User: What is the target?

Advisor: It is a MoaD/ThiS family protein from a Thermoproteota archaeon. The site spans several strands and their neighbouring loops, including the C-terminal tail.

User: Here is the target sequence: MPKARAKFIGRLKEILGKEMEFETPITLRALIEGFPDEAKRLIYRKGRINVIIMINNKPIEEFGGLSAVIKENDVIDFIPPIGGG

And the starting 94-residue minibinder: NPTGPLSEAQVKALLKELVAEGLARFKKKQKEFGWDEAKKKDFIARLDDFIKLVENVYERNKAAGPGGKFAPLTELRVRRYFNAYMDFVLEDLQ

Here is the predicted structure of the unmutated complex.
């Protein structure tokens, strides 16, 4: 089965572990929707992404944000929320 | 060159600088808010998490080689992520 990996630091690491493996293809949105509610509350604030997410070291904005399609052997890094706002 | 690919030596030097910057920012907040040793330990663990993330990204790029699918690690990108992460960590500790 084609798979990719997500890696987490900070508070997300405490909830989700250091990394997870998952089947591809999948959208970033669908991946996140499968997370526990506690993790989703850290990731979304007021309907907006509130973490830095990189796909293969590039910010998700270069791939259409939450609509990004994650493919085999992609590596996704989640860096906890930007600033307190 | 803040937009060029970092060498191994440049990554090590940048990370040493960022550790020092992170500790300085923590110390300023610690003085302001009276944070205890538990807060310091928590902060150091989170700073270490970021340092290890950058190291892992560098090693991932190196293993993939030229023309691999991973974007090169640049000073500008690392500093942007560091500042956002430190803002978050220091606010979360409050």
């Amino acid at each position: 089965m084609p798979k990719a990996r997500a890696k987490f630091i900070g508070r997300l690491k405490e909830i989700l572990g250091k990394e997870m493996e998952f089947e591809t293809p999948i959208t970033l949105r669908a991946l996140i929707e499968g997370f526990p509610d506690e993790a989703k509350r850290l990731i979304y604030r007021k309907g907006r992404i509130n973490v830095i997410i990189m796909i293969n070291n590039k910010p998700i904005e270069e791939f259409g944000g939450l609509s990004a399609v994650i493919k085999e052997n992609d590596v996704i890094d989640f860096i906890p929320p930007i600033g307190g706002g | 060159n803040p937009t060029g690919p970092l060498s191994e030596a440049q990554v090590k030097a940048l990370l040493k600088e960022l550790v020092a910057e992170g500790l300085a920012r923590f110390k300023k907040k610690q003085k302001e808010f009276g944070w205890d040793e538990a807060k310091k330990k928590d902060f150091i663990a989170r700073l270490d998490d970021f340092i290890k993330l950058v190291e892992n990204v560098y090693e991932r790029n190196k293993a993939a080689g030229p023309g691999g699918k991973f974007a090169p690690l640049t000073e500008l990108r690392v500093r942007r992520y560091f500042n956002a992460y430190m803002d978050f960590v220091l606010e979360d500790l409050q």

How do they meet?

Advisor: All structures and binding effects here are computational predictions, not experimental measurements. The binder uses helix 2, helix 3 and the loop between them. Its L53, Y81 and Y85 cover a hydrophobic patch formed by target I9, I52, M54 and I79, while its R60 and K69 pair with target D77 and D74. Each step is made on, and compared with, the best design so far, called the reference.

User: Does V57H with E91N make this binder stickier to the target?

Advisor: No, it is predicted to be less sticky. In the reference, V57 on helix 2 grazes target N57, and E91 on helix 3 rests against target G84. The variant has no reliable pose, and the two effects cannot be separated.

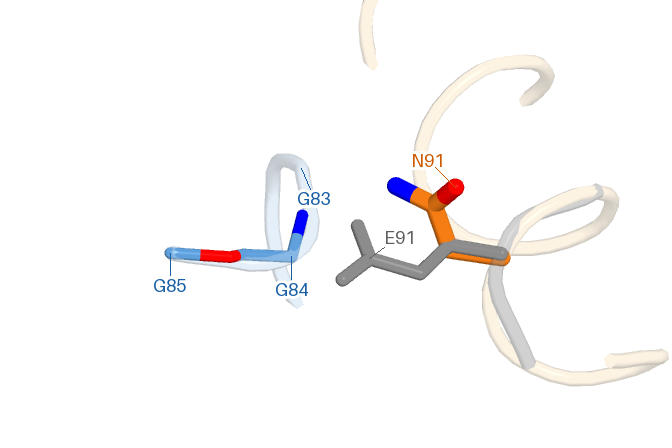
E91N near target G83, G84 and G85, overlaid on the reference pose, with the old side chain gray, the new one orange and target residues blue. Throughout, dashed lines are the polar contacts of just the one model drawn; the text follows the consensus of the predictions, so the two can differ.

User: Should I expect Y85Q to boost binding?

Advisor: No, expect a decline. Binder Y85, on helix 3, lies against target I9, I79 and P80. The variant cannot be placed confidently, but a smaller, polar glutamine probably covers this nonpolar surface less well than an aromatic ring.

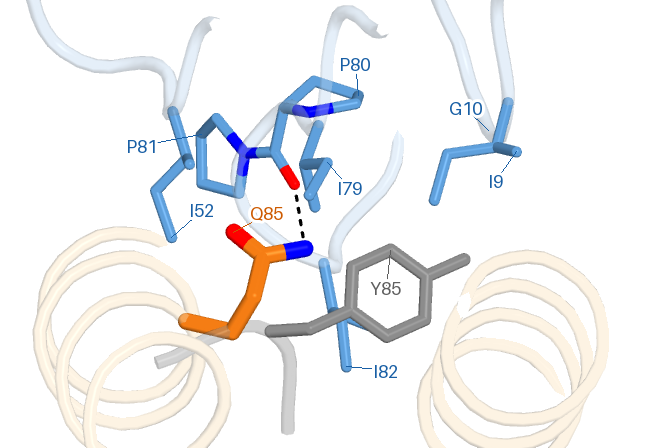
Y85Q with target I9, I52, I79 and P80.

User: Is the F70N version a better binder than the reference?

Advisor: No, it is predicted to be a poorer binder. F70, in the binder's loop, sits against target N56, N57 and V75. Losing the ring's packing may matter in this design, though the variant's position is too uncertain to tell.

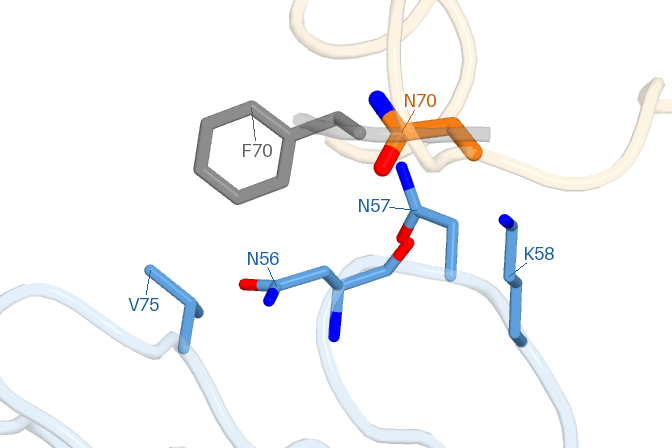
F70N with target N56, N57, K58 and V75.

User: What's the verdict on E91G?

Advisor: Unfavourable, with weaker predicted binding. Glycine removes the side chain that touches target G84, and no dependable pose emerges. Its flexibility may also loosen helix 3.

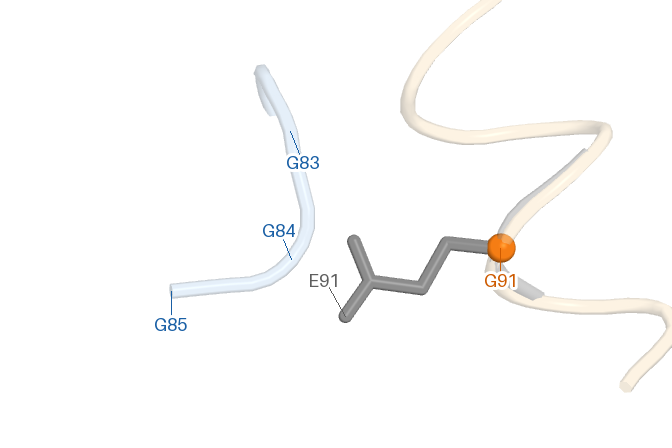
E91G overlaid on the reference pose, near target G83, G84 and G85.

User: Is I44D with K69P harmful or helpful?

Advisor: Harmful, according to the prediction. Binder I44, on helix 2, has no consistent target contact. K69, in the binder's loop, forms a salt bridge with target D74, hydrogen-bonds to the backbone of E72 and N73, and leans on N56 and N73. Proline cannot supply that charge or donate those bonds, but the pose is unresolved and either substitution could be responsible.

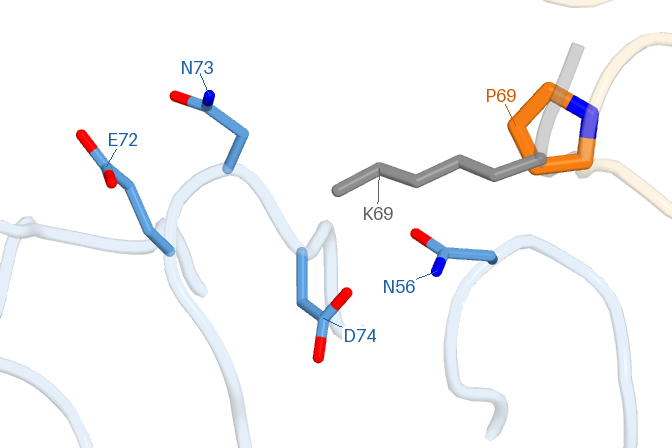
K69P with target N56, E72, N73 and D74.

User: Does K69L alone make the binder stickier?

Advisor: No, it is modelled as less sticky. Leucine keeps a greasy chain but lacks the charged tip that meets target D74 and the nearby backbone. That suggests the polar contacts matter, although there is no trustworthy pose to confirm it.

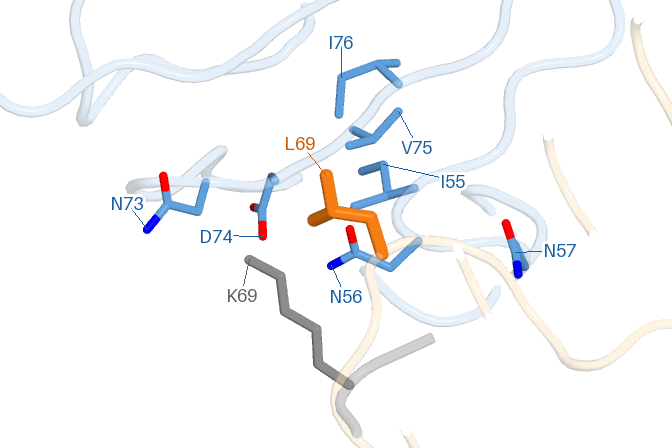
K69L overlaid on the reference pose, near target N56, N73 and D74.

User: Should I expect A20K with F70L to boost binding?

Advisor: No, expect a decline. Binder A20, on helix 1, makes no lasting contact with the target, while leucine replaces the ring beside target N56, N57 and V75. With the variant's placement uncertain, the contacts do not reveal the cause.

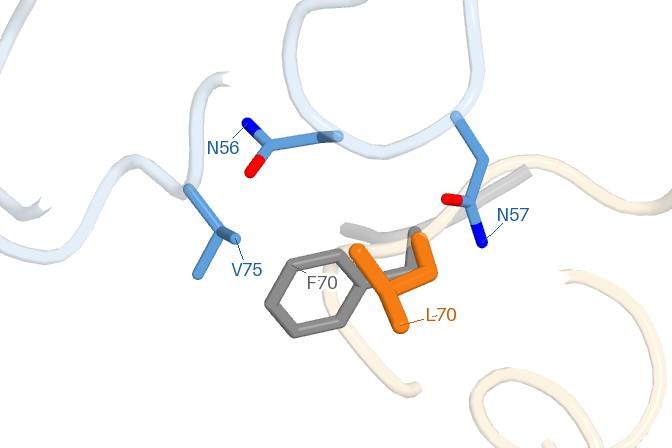
F70L with target N56, N57 and V75.

User: Is the F88L version a better binder than the reference?

Advisor: Yes, it is predicted to be far better, and it becomes the reference. On helix 3, F88 lies against target P80 and P81, whereas L88 nestles among N50, V51, I52 and P81. The smaller, branched side chain seems to fit this spot better.

The pose also shifts. Binder R46 and Y81 gain hydrogen bonds to the backbone of target P81 and N57, respectively, while losses include binder D49's salt bridge with target K13. The benefit may therefore extend beyond leucine's own contacts.

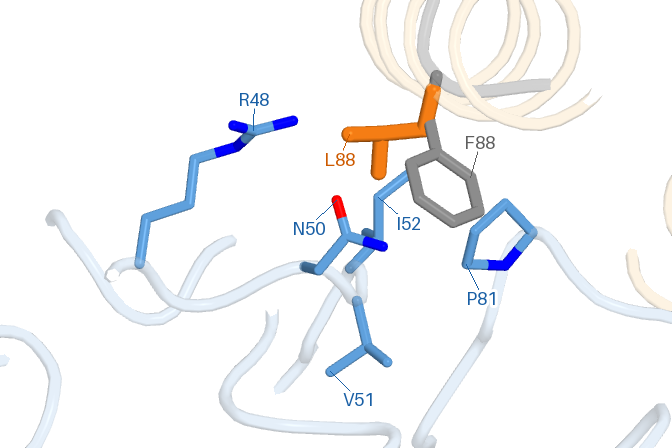
F88L with target N50, V51, I52 and P81, the old binder overlaid on the new pose.

User: What's the verdict on K69P with Y81W?

Advisor: Unfavourable, with much weaker predicted binding. Binder P69 only brushes target N56, losing the links to D74 and E72. On helix 3, W81 touches target M54 and N57 but gives up I52, P59 and the hydrogen bond to N57's backbone. Both positions lose contacts, so neither takes sole blame.

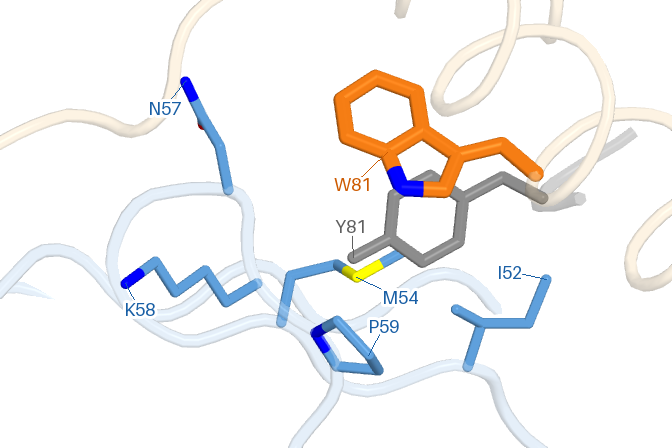
Y81W with target I52, M54, N57 and P59.

User: Is R60L harmful or helpful?

Advisor: Very harmful, the prediction suggests. From helix 2, R60 forms a salt bridge with target D77, hydrogen-bonds to N57 and lies along V75, despite the like charge of K7 nearby. Leucine can make neither polar interaction, which may be why no convincing pose appears.

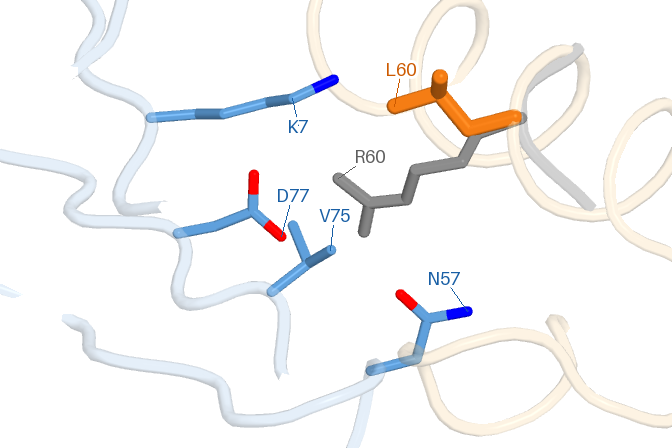
R60L overlaid on the reference pose, near target K7, N57, V75 and D77.

User: Does L88N with V89W make the binder stickier?

Advisor: No, it is predicted to be far less sticky. Polar N88 in the binder only skims target N50 and P81, losing V51 and I52. Its helix 3 neighbour, now W89, contacts target I82 instead of P81. The pose shifts, and a new salt bridge from binder R46 to target E14 does not compensate. Lost hydrophobic packing at 88 is a plausible cause, but the bulky tryptophan may contribute.

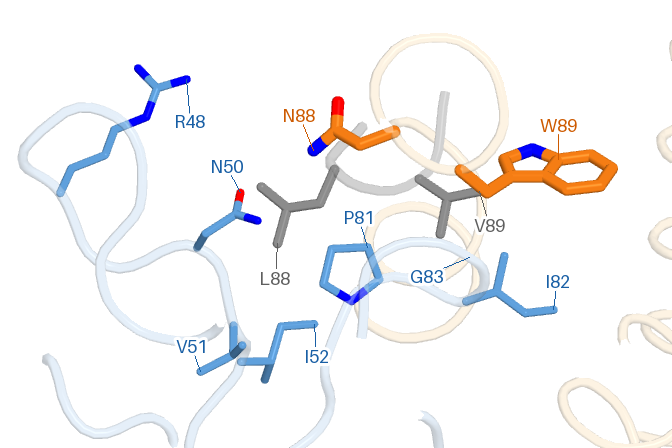
L88N and V89W with target N50, V51, I52, P81 and I82.

User: Should I expect V89L to boost binding?

Advisor: No, expect a decline. Both side chains touch target P81. Binder R46 trades its hydrogen bond to that residue's backbone for packing against target I82 and G83, and binder Y85 gains contact with P81. These mixed changes do not clearly explain the result.

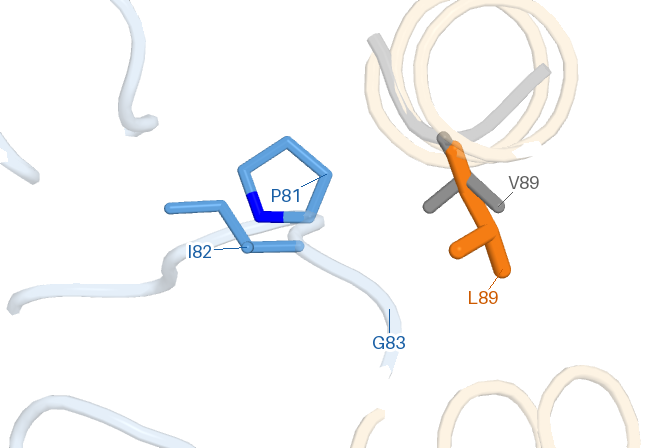
V89L with target P81, I82 and G83.

User: Is the version with F70S and Y81L a better binder than the reference?

Advisor: Yes, it is predicted to be better, and both substitutions join F88L in the reference. Binder S70 keeps target N56 but releases N57 and V75. Binder L81 retains the hydrophobic contacts with target I52 and M54, without tyrosine's contact with P59 or hydrogen bond to N57.

Elsewhere, binder R46 and R60 gain packing against target I82 and K7, respectively, while the binder's loop loses some. Leucine may suit the nonpolar patch, but the contacts leave the gain unexplained, and neither substitution can be credited alone.

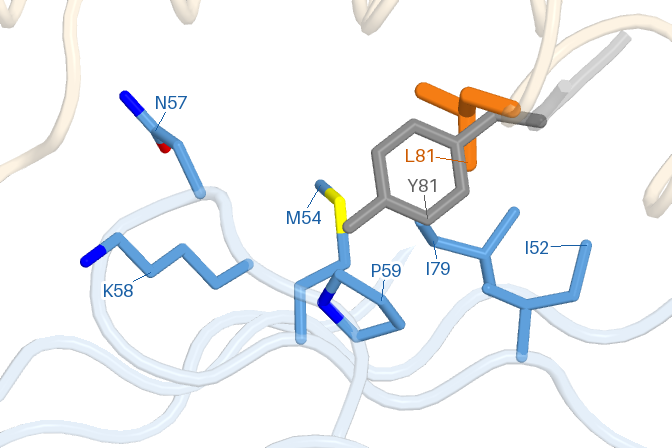
Y81L with target I52, M54, N57 and P59.

User: What's the verdict on R77Q?

Advisor: Unfavourable, with much weaker binding expected. R77, on helix 3, sits near positively charged target K58, so removing its charge might look attractive. Yet Q77 hardly reaches target N57 and K58, and binder R46 and D92 lose their packing against target I82 and P81, respectively. Arginine's length may help seat the binder, though its own contacts do not show how.

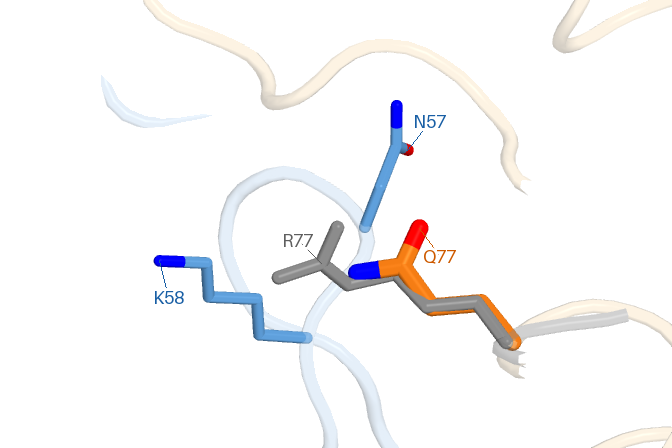
R77Q with target N57 and K58.

User: Is L88I harmful or helpful?

Advisor: Very harmful, as modelled. Binder I88 keeps target I52 and P81 but loses N50 and V51. Isoleucine matches leucine in size and branches closer to the backbone, so this spot appears to select for shape as well as hydrophobicity.

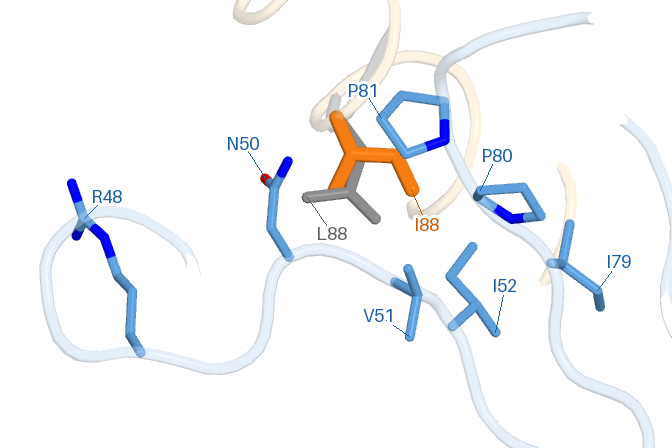
L88I with target N50, V51, I52 and P81.

User: Does R60Q make the binder stickier?

Advisor: No, it is computed to be far less sticky. Glutamine can hydrogen-bond, but it is shorter than arginine and cannot form the salt bridge with target D77. As with leucine here, the pose is unresolved, and together they suggest a need for charge, reach or both.

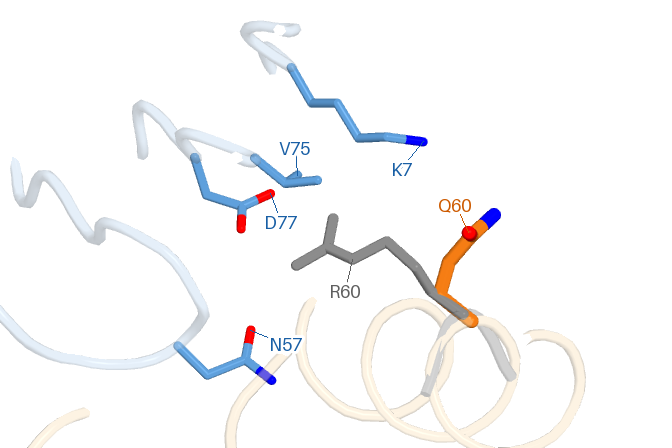
R60Q overlaid on the reference pose, near target K7, N57, V75 and D77.

User: Should I expect R46K to boost binding?

Advisor: No, expect a decline. On helix 2, R46 rests against target I82. Lysine keeps that contact, touches target P81 and hydrogen-bonds to its backbone. Binder E91 also gains a salt bridge with target R48, while binder K69 and D92 lose packing against target N73 and I82. The contacts offer no clear reason for the decline.

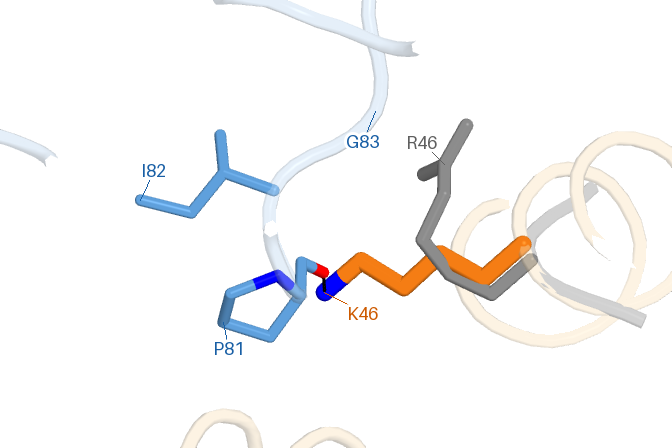
R46K with target P81, I82 and G83.

User: Is the D49H version a better binder than the reference?

Advisor: No, it is predicted to be a far poorer binder. D49, on helix 2, lightly touches target I9 and G10, whereas H49 grazes G83 and G84. Binder D92 also loses contact with target P81. Added bulk or lost negative charge could matter, but such faint contacts do not explain so large a drop.

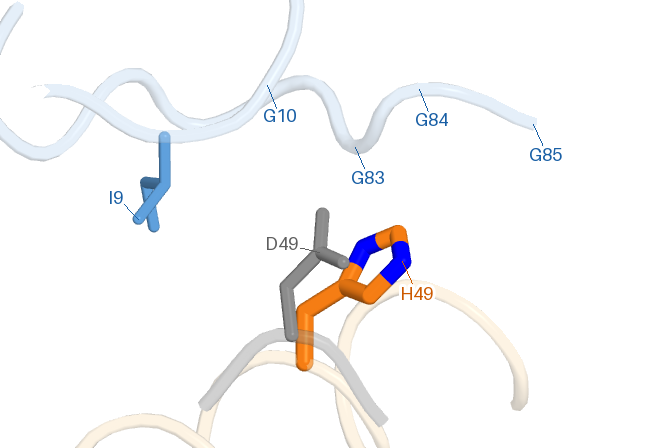
D49H with target I9, G10, G83 and G84.

User: Which design is best overall?

Advisor: The one carrying F70S, Y81L and F88L, which is predicted to bind far better than the start, with a confidently modelled interface.

Its sequence is: NPTGPLSEAQVKALLKELVAEGLARFKKKQKEFGWDEAKKKDFIARLDDFIKLVENVYERNKAAGPGGKSAPLTELRVRRLFNAYMDLVLEDLQ

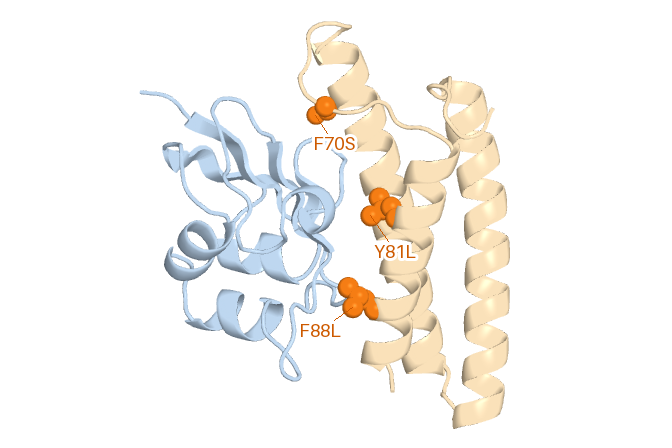
The whole final complex, with the target pale blue, the binder pale orange and the side chains from F70S, Y81L and F88L as orange spheres.

User: What does this target want from a binder?

Advisor: The predictions favor well-shaped hydrophobic side chains on helix 3: leucine at 88 against target N50, V51, I52 and P81, tyrosine at 85 against I52 and I79, and valine at 89 against P81. Leucine at 81, over target I52 and M54, is favored together with serine at 70.

They also favor long, positive side chains facing the target's aspartates, with binder R60 meeting D77 and binder K69 meeting D74. Nearby, binder N61 and the backbone of A71 supply hydrogen bonds to the target's N56–N57 loop.

They argue against neutral replacements at 60 or 69, phenylalanine or isoleucine at 88, and glutamine at 85. They also favor keeping binder R46, D49, R77 and E91, where the substitutions tried weaken predicted binding even though the original contacts look modest.